# Tuning a nanobody against a thioredoxin domain

The target is a thioredoxin domain-containing protein from the Patescibacteria group: MALLEFYGETCPHCVEMMPIIDKLIAEGVAIEKLEVWNNEENAKKMNEVNQNRCPGVPFFLNTKSDQWICGGTDEATLRLWAAGEKIQN

The starting binder is a nanobody (VHH): DVQLVESGGGLVQPGGSLRLSCAASGFTSSITAMGWFRQAPGKEREFIGSIPLKGSHIFYAVSEKGRFTISRDNSKNTLYLQMNSLRPEDTAVYYCAANTRGLFSFEWDYWGQGTLVTVSS

The site on the target takes in Trp37, a helical stretch from Glu40 to Asn50, a loop from Gln51 to Val57, and the nearby Cys70 and Gly71. The starting nanobody meets it with Arg101, Phe104 and Phe106 from its CDR3 loop, Phe59 from CDR2, and Phe47 and Val62 from the framework. Numbering runs sequentially along each chain and follows no antibody scheme.

Every structure and outcome here is computed, and none has been measured.

## Round 1: p.Arg101Trp

Binder Arg101 rests against target Trp37. What happens when it becomes a tryptophan too?

Result: Predicted binding is about the same, so the starting design remains the current lead. Trp101 touches target Thr10 as well as Trp37, and binder Phe59 reaches target Asn50, but the added contact brings no clear benefit.

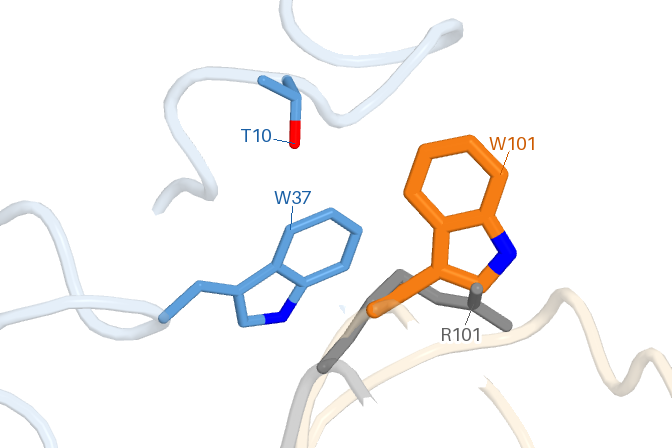
p.Arg101Trp beside target Thr10 and Trp37, with the old side chain gray, the new one orange and target residues blue. Here and below, any dashes link polar atoms that lie close in one sampled model; the description keeps to bonds found in a majority of the models.

## Round 2: p.Phe106Asp

Binder Phe106 lies across target Pro55, Gly56, Val57, Cys70 and Gly71. How does aspartate fare there?

Result: By the model, this variant is far less likely to bind. It has no reliable placement on the target, probably because a short, charged side chain is a poor match for this largely nonpolar patch.

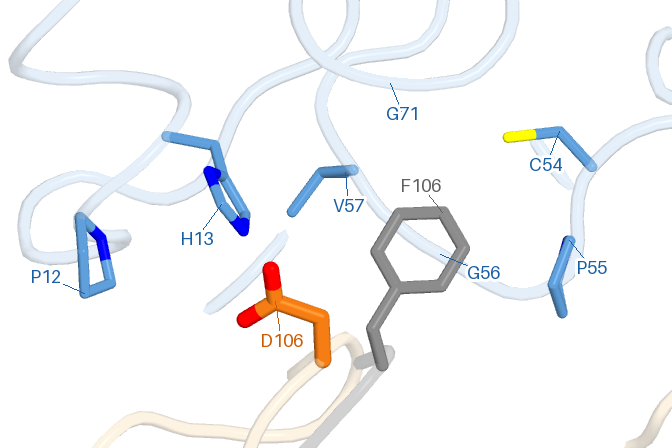
p.Phe106Asp among target residues including Pro55, Gly56, Val57 and Gly71.

## Round 3: p.Phe106Val

What if valine, small but hydrophobic, takes over Phe106's patch between target Pro55 and Gly71?

Result: Predicted binding is weaker, and Phe106 stays. The pose is again uncertain. The loss is smaller than with aspartate, suggesting that the patch favors both nonpolar character and a ring's breadth.

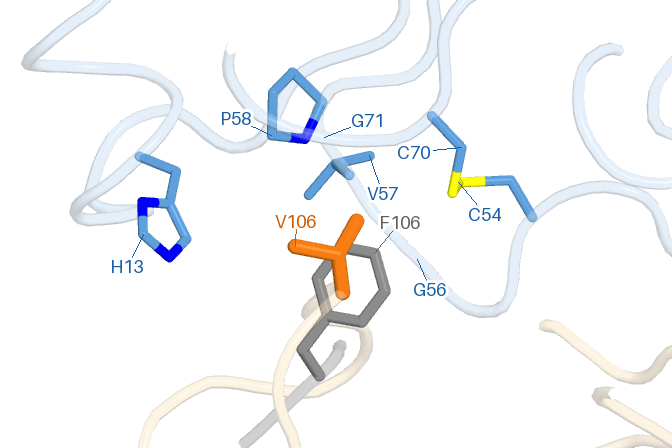
p.Phe106Val with nearby target residues including Gly56, Val57, Cys70 and Gly71.

## Round 4: p.Phe59Ile

In CDR2, Phe59 leans on target Asn52, Cys54 and Pro55. What does a branched isoleucine do in its place?

Result: The mutation is expected to hurt binding and is dropped. No dependable bound arrangement emerges. A flat ring may fit this loop better, as aromatic faces often sit well against proline.

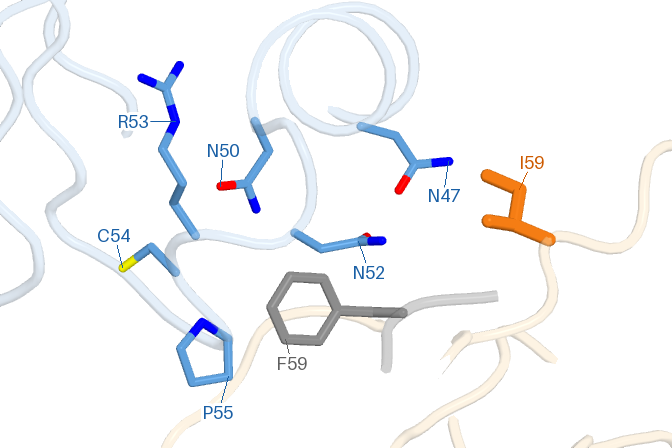
p.Phe59Ile laid onto the earlier design's pose, near target Asn52, Cys54 and Pro55.

## Round 5: p.Arg101Tyr

The current lead still has Arg101 against target Trp37. How does tyrosine compare?

Result: Predicted binding is stronger, and this variant becomes the current lead. Tyr101 touches the same Trp37, so the contacts alone do not explain the gain. Nor does simply having a ring, since tryptophan makes little difference.

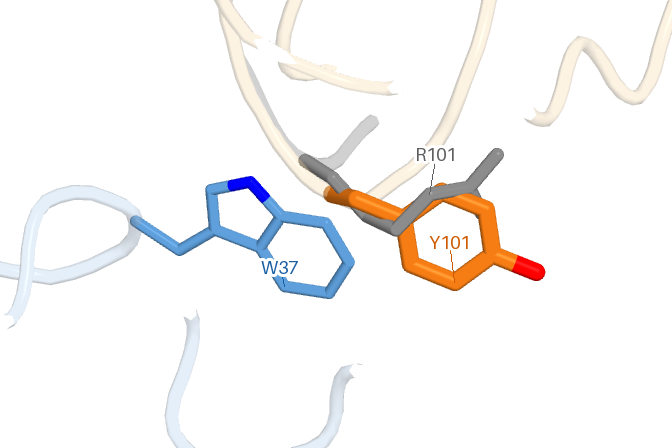
p.Arg101Tyr next to target Trp37.

## Round 6: p.Phe104Trp

Binder Phe104 nestles among target Ala43, Met46, Asn47, Pro55 and Gly56, while its backbone hydrogen-bonds to Trp37. What follows from enlarging the ring?

Result: A large drop in affinity is predicted, so Phe104 is kept. The model cannot place the variant with confidence. Tryptophan may be the wrong shape for the space between the target's helix and loop.

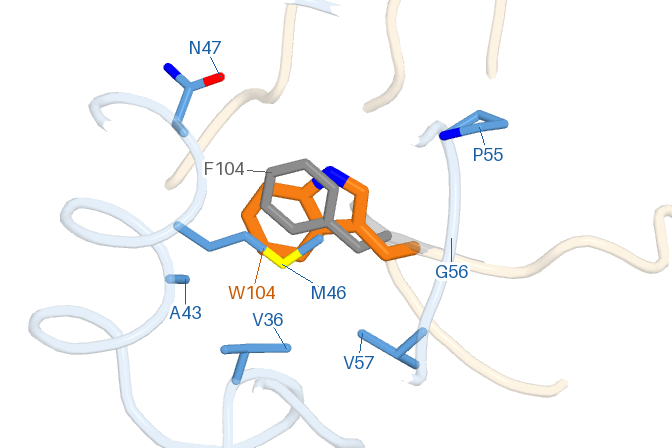
p.Phe104Trp amid target residues including Ala43, Met46, Asn47 and Pro55.

## Round 7: p.Phe59Leu

Binder Phe59 still covers target Asn52, Cys54 and Pro55. How does leucine, which branches farther out than isoleucine, perform?

Result: It is expected to reduce affinity, and the current lead stands. Leu59 keeps target Asn52 and Pro55 but loses Cys54, and the backbone of binder Tyr60 loses its hydrogen bond to target Asn52. Both aliphatic replacements suggest that the ring's shape matters.

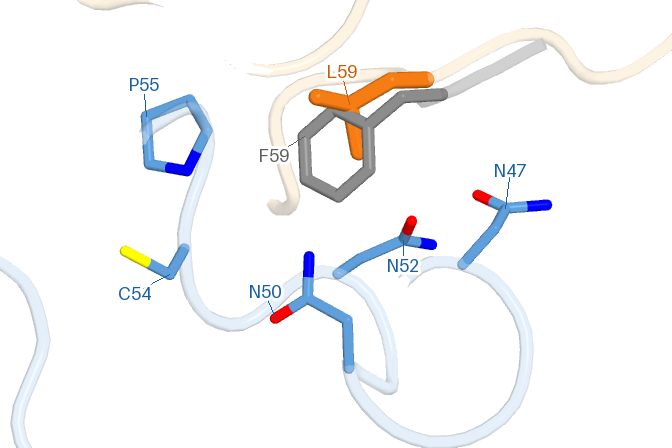
p.Phe59Leu alongside target Asn47, Asn50, Asn52, Cys54 and Pro55.

## Round 8: p.Tyr101Phe

Binder Tyr101 sits against target Trp37. What is the effect of removing its hydroxyl?

Result: Predicted affinity hardly moves, and Tyr101 stays. Phe101 keeps the Trp37 contact, so the hydroxyl appears to contribute little.

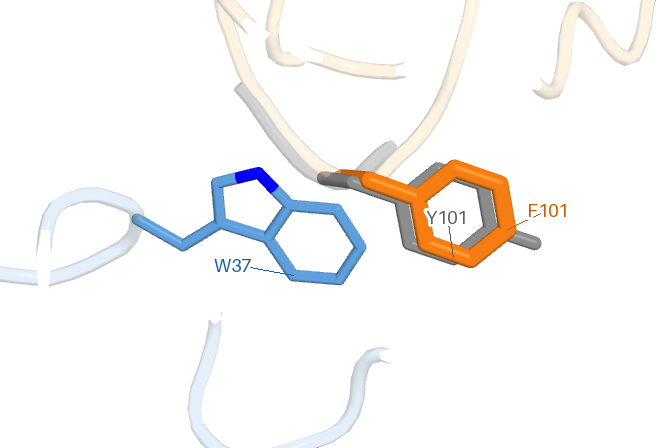
p.Tyr101Phe beside target Trp37.

## Round 9: p.His57Ile

His57, in CDR2, touches Lys44 on the target's helix. What happens with isoleucine there?

Result: Predicted binding is much stronger, and Ile57 joins Tyr101 in the current lead. The new side chain contacts target Ala43 and Asn47 as well as Lys44. It plausibly fits against alanine's methyl group and lysine's hydrocarbon stem better than polar histidine does.

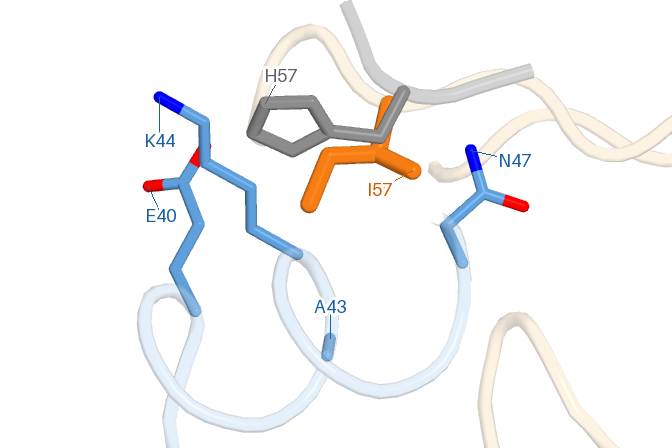
p.His57Ile with target Glu40, Ala43, Lys44 and Asn47.

## Round 10: p.Phe104Glu

Binder Phe104 now contacts target Val36, Ala43, Met46, Asn47, Pro55 and Gly56, with backbone hydrogen bonds to Trp37 and Val57. How does glutamate fare in this setting?

Result: The model rates binding as far less likely, and the mutation is set aside. No trustworthy pose is found. Burying a negative charge among mostly nonpolar neighbors is probably costly, as is losing the ring.

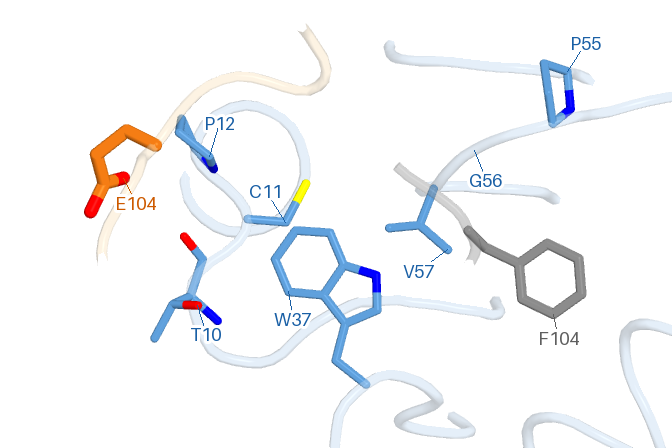
p.Phe104Glu laid onto the earlier design's pose, near target Trp37, Pro55, Gly56 and Val57.

## Round 11: p.Tyr101Gly

What if binder Tyr101, which lies against target Trp37, loses its side chain altogether?

Result: Predicted binding is essentially unchanged, and the current lead keeps tyrosine. Gly101 only grazes Trp37, so close side-chain contact here seems dispensable, at least with Ile57 present.

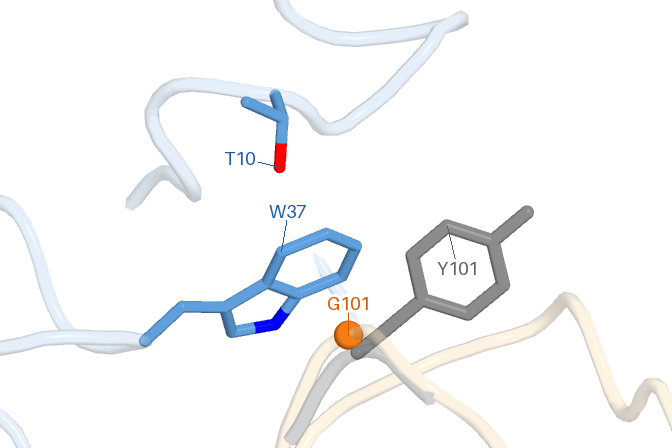
p.Tyr101Gly near target Thr10 and Trp37.

## Round 12: p.Phe104His

Binder Phe104 spans the gap from target Ala43, Met46 and Asn47 to Pro55 and Gly56. What does histidine's smaller ring do there?

Result: It is expected to hurt binding badly, and Phe104 remains. The bound position is unresolved. With larger, charged and polar replacements all faring poorly, this pocket appears to select for both size and hydrophobicity.

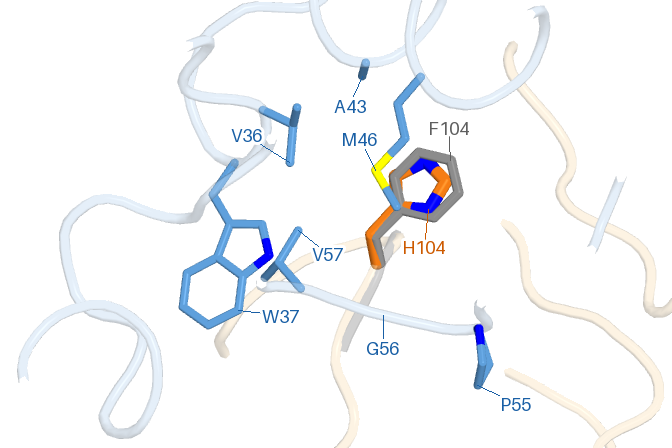
p.Phe104His among target residues including Val36, Ala43, Met46 and Pro55.

## Round 13: p.Ile58Thr

Ile58, in CDR2, hydrogen-bonds to target Asn47 through its backbone. What changes with a polar threonine?

Result: The variant is about as likely to bind, by the model, and Ile58 is retained. Thr58 makes the same bond, which fits an interaction that depends on the main chain.

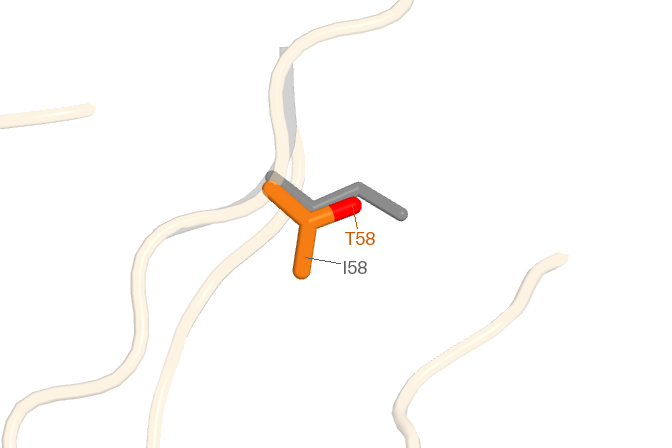
p.Ile58Thr, with no target residue close enough to be drawn.

## Round 14: p.Tyr101Leu

How does leucine compare with binder Tyr101 as a partner for target Trp37?

Result: Weaker binding is predicted, so tyrosine stays. Leu101 still touches Trp37, and the contacts leave the loss unexplained. Because glycine is tolerated, the missing ring cannot be the whole reason.

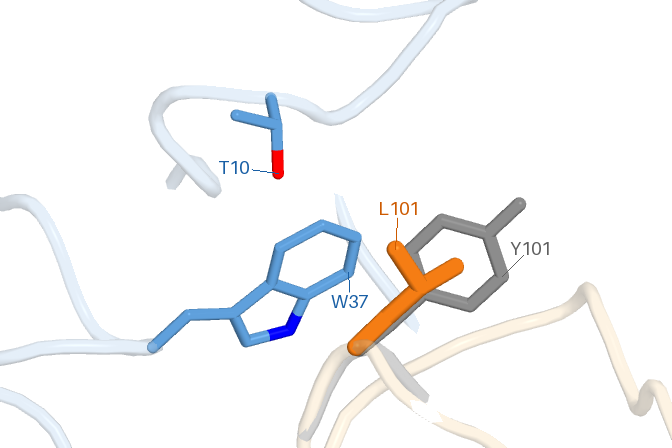
p.Tyr101Leu beside target Thr10 and Trp37.

## Round 15: p.Ser56Gly

The backbone of Ser56, in CDR2, hydrogen-bonds to target Glu40. What happens when glycine replaces it?

Result: The mutation is expected to reduce affinity and is not kept. Binder Gly56 only brushes Glu40, and binder Ile58 loses its backbone bond to target Asn47. Glycine's flexibility may loosen this stretch of CDR2.

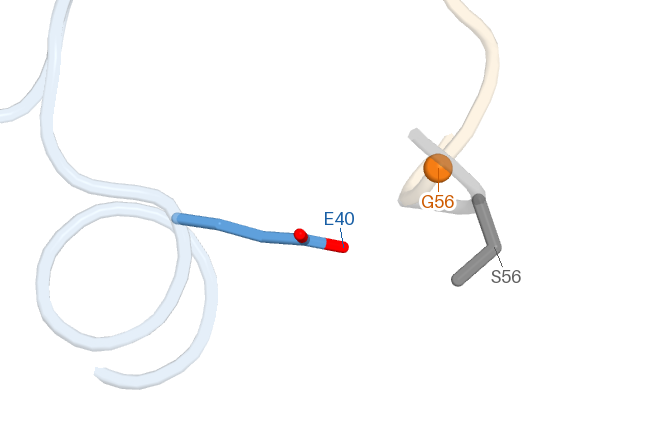
p.Ser56Gly near target Glu40.

## Round 16: p.Pro52Asn

Binder Pro52, also in CDR2, makes no consistent contact with the target. What does asparagine do there?

Result: It is expected to enhance affinity and enters the current lead. The new asparagine scarcely reaches target Glu40, but binder Lys54 gains a salt bridge to that residue and Ser56 a hydrogen bond. Binder Phe59 picks up target Asn50, while Phe104 loses its backbone bond with target Val57. Removing proline's constraint may let CDR2 settle more favorably against the helix.

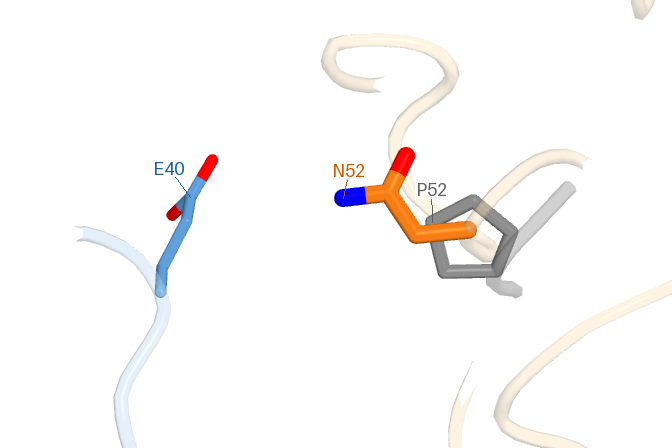
p.Pro52Asn in the binder, near target Glu40.

## What this target wants

The best design overall carries p.Pro52Asn, p.His57Ile and p.Arg101Tyr, and its predicted binding is far stronger than the starting design's.

Its sequence is: DVQLVESGGGLVQPGGSLRLSCAASGFTSSITAMGWFRQAPGKEREFIGSINLKGSIIFYAVSEKGRFTISRDNSKNTLYLQMNSLRPEDTAVYYCAANTYGLFSFEWDYWGQGTLVTVSS

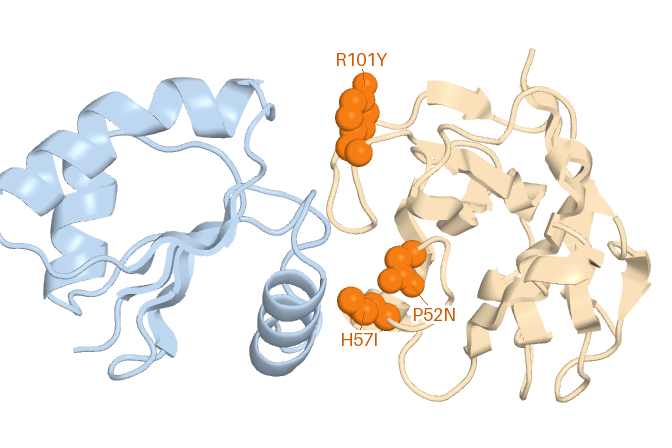
The final complex, with the target pale blue, the binder pale orange and the side chains that differ from the start as orange spheres.

The predictions favor an interface built on the binder's phenylalanines: Phe104 between the target's helix and loop, Phe106 across the patch from Pro55 to Gly71, and Phe59 along the loop. All of them meet target Pro55, as does the untested framework residue Phe47.

Along the target's helix, they favor a branched hydrophobe, isoleucine, at binder position 57. They also prefer asparagine to proline at binder position 52, with Lys54 and Ser56 offering polar partners to target Glu40. Binder position 58 accepts isoleucine or threonine, and at 101 phenylalanine and glycine each do about as well as tyrosine.

The binder changes to avoid, by the model, are a negative charge at 104 or 106, tryptophan or histidine at 104, branched aliphatic replacements at 59 or 106, leucine at 101 and glycine at 56.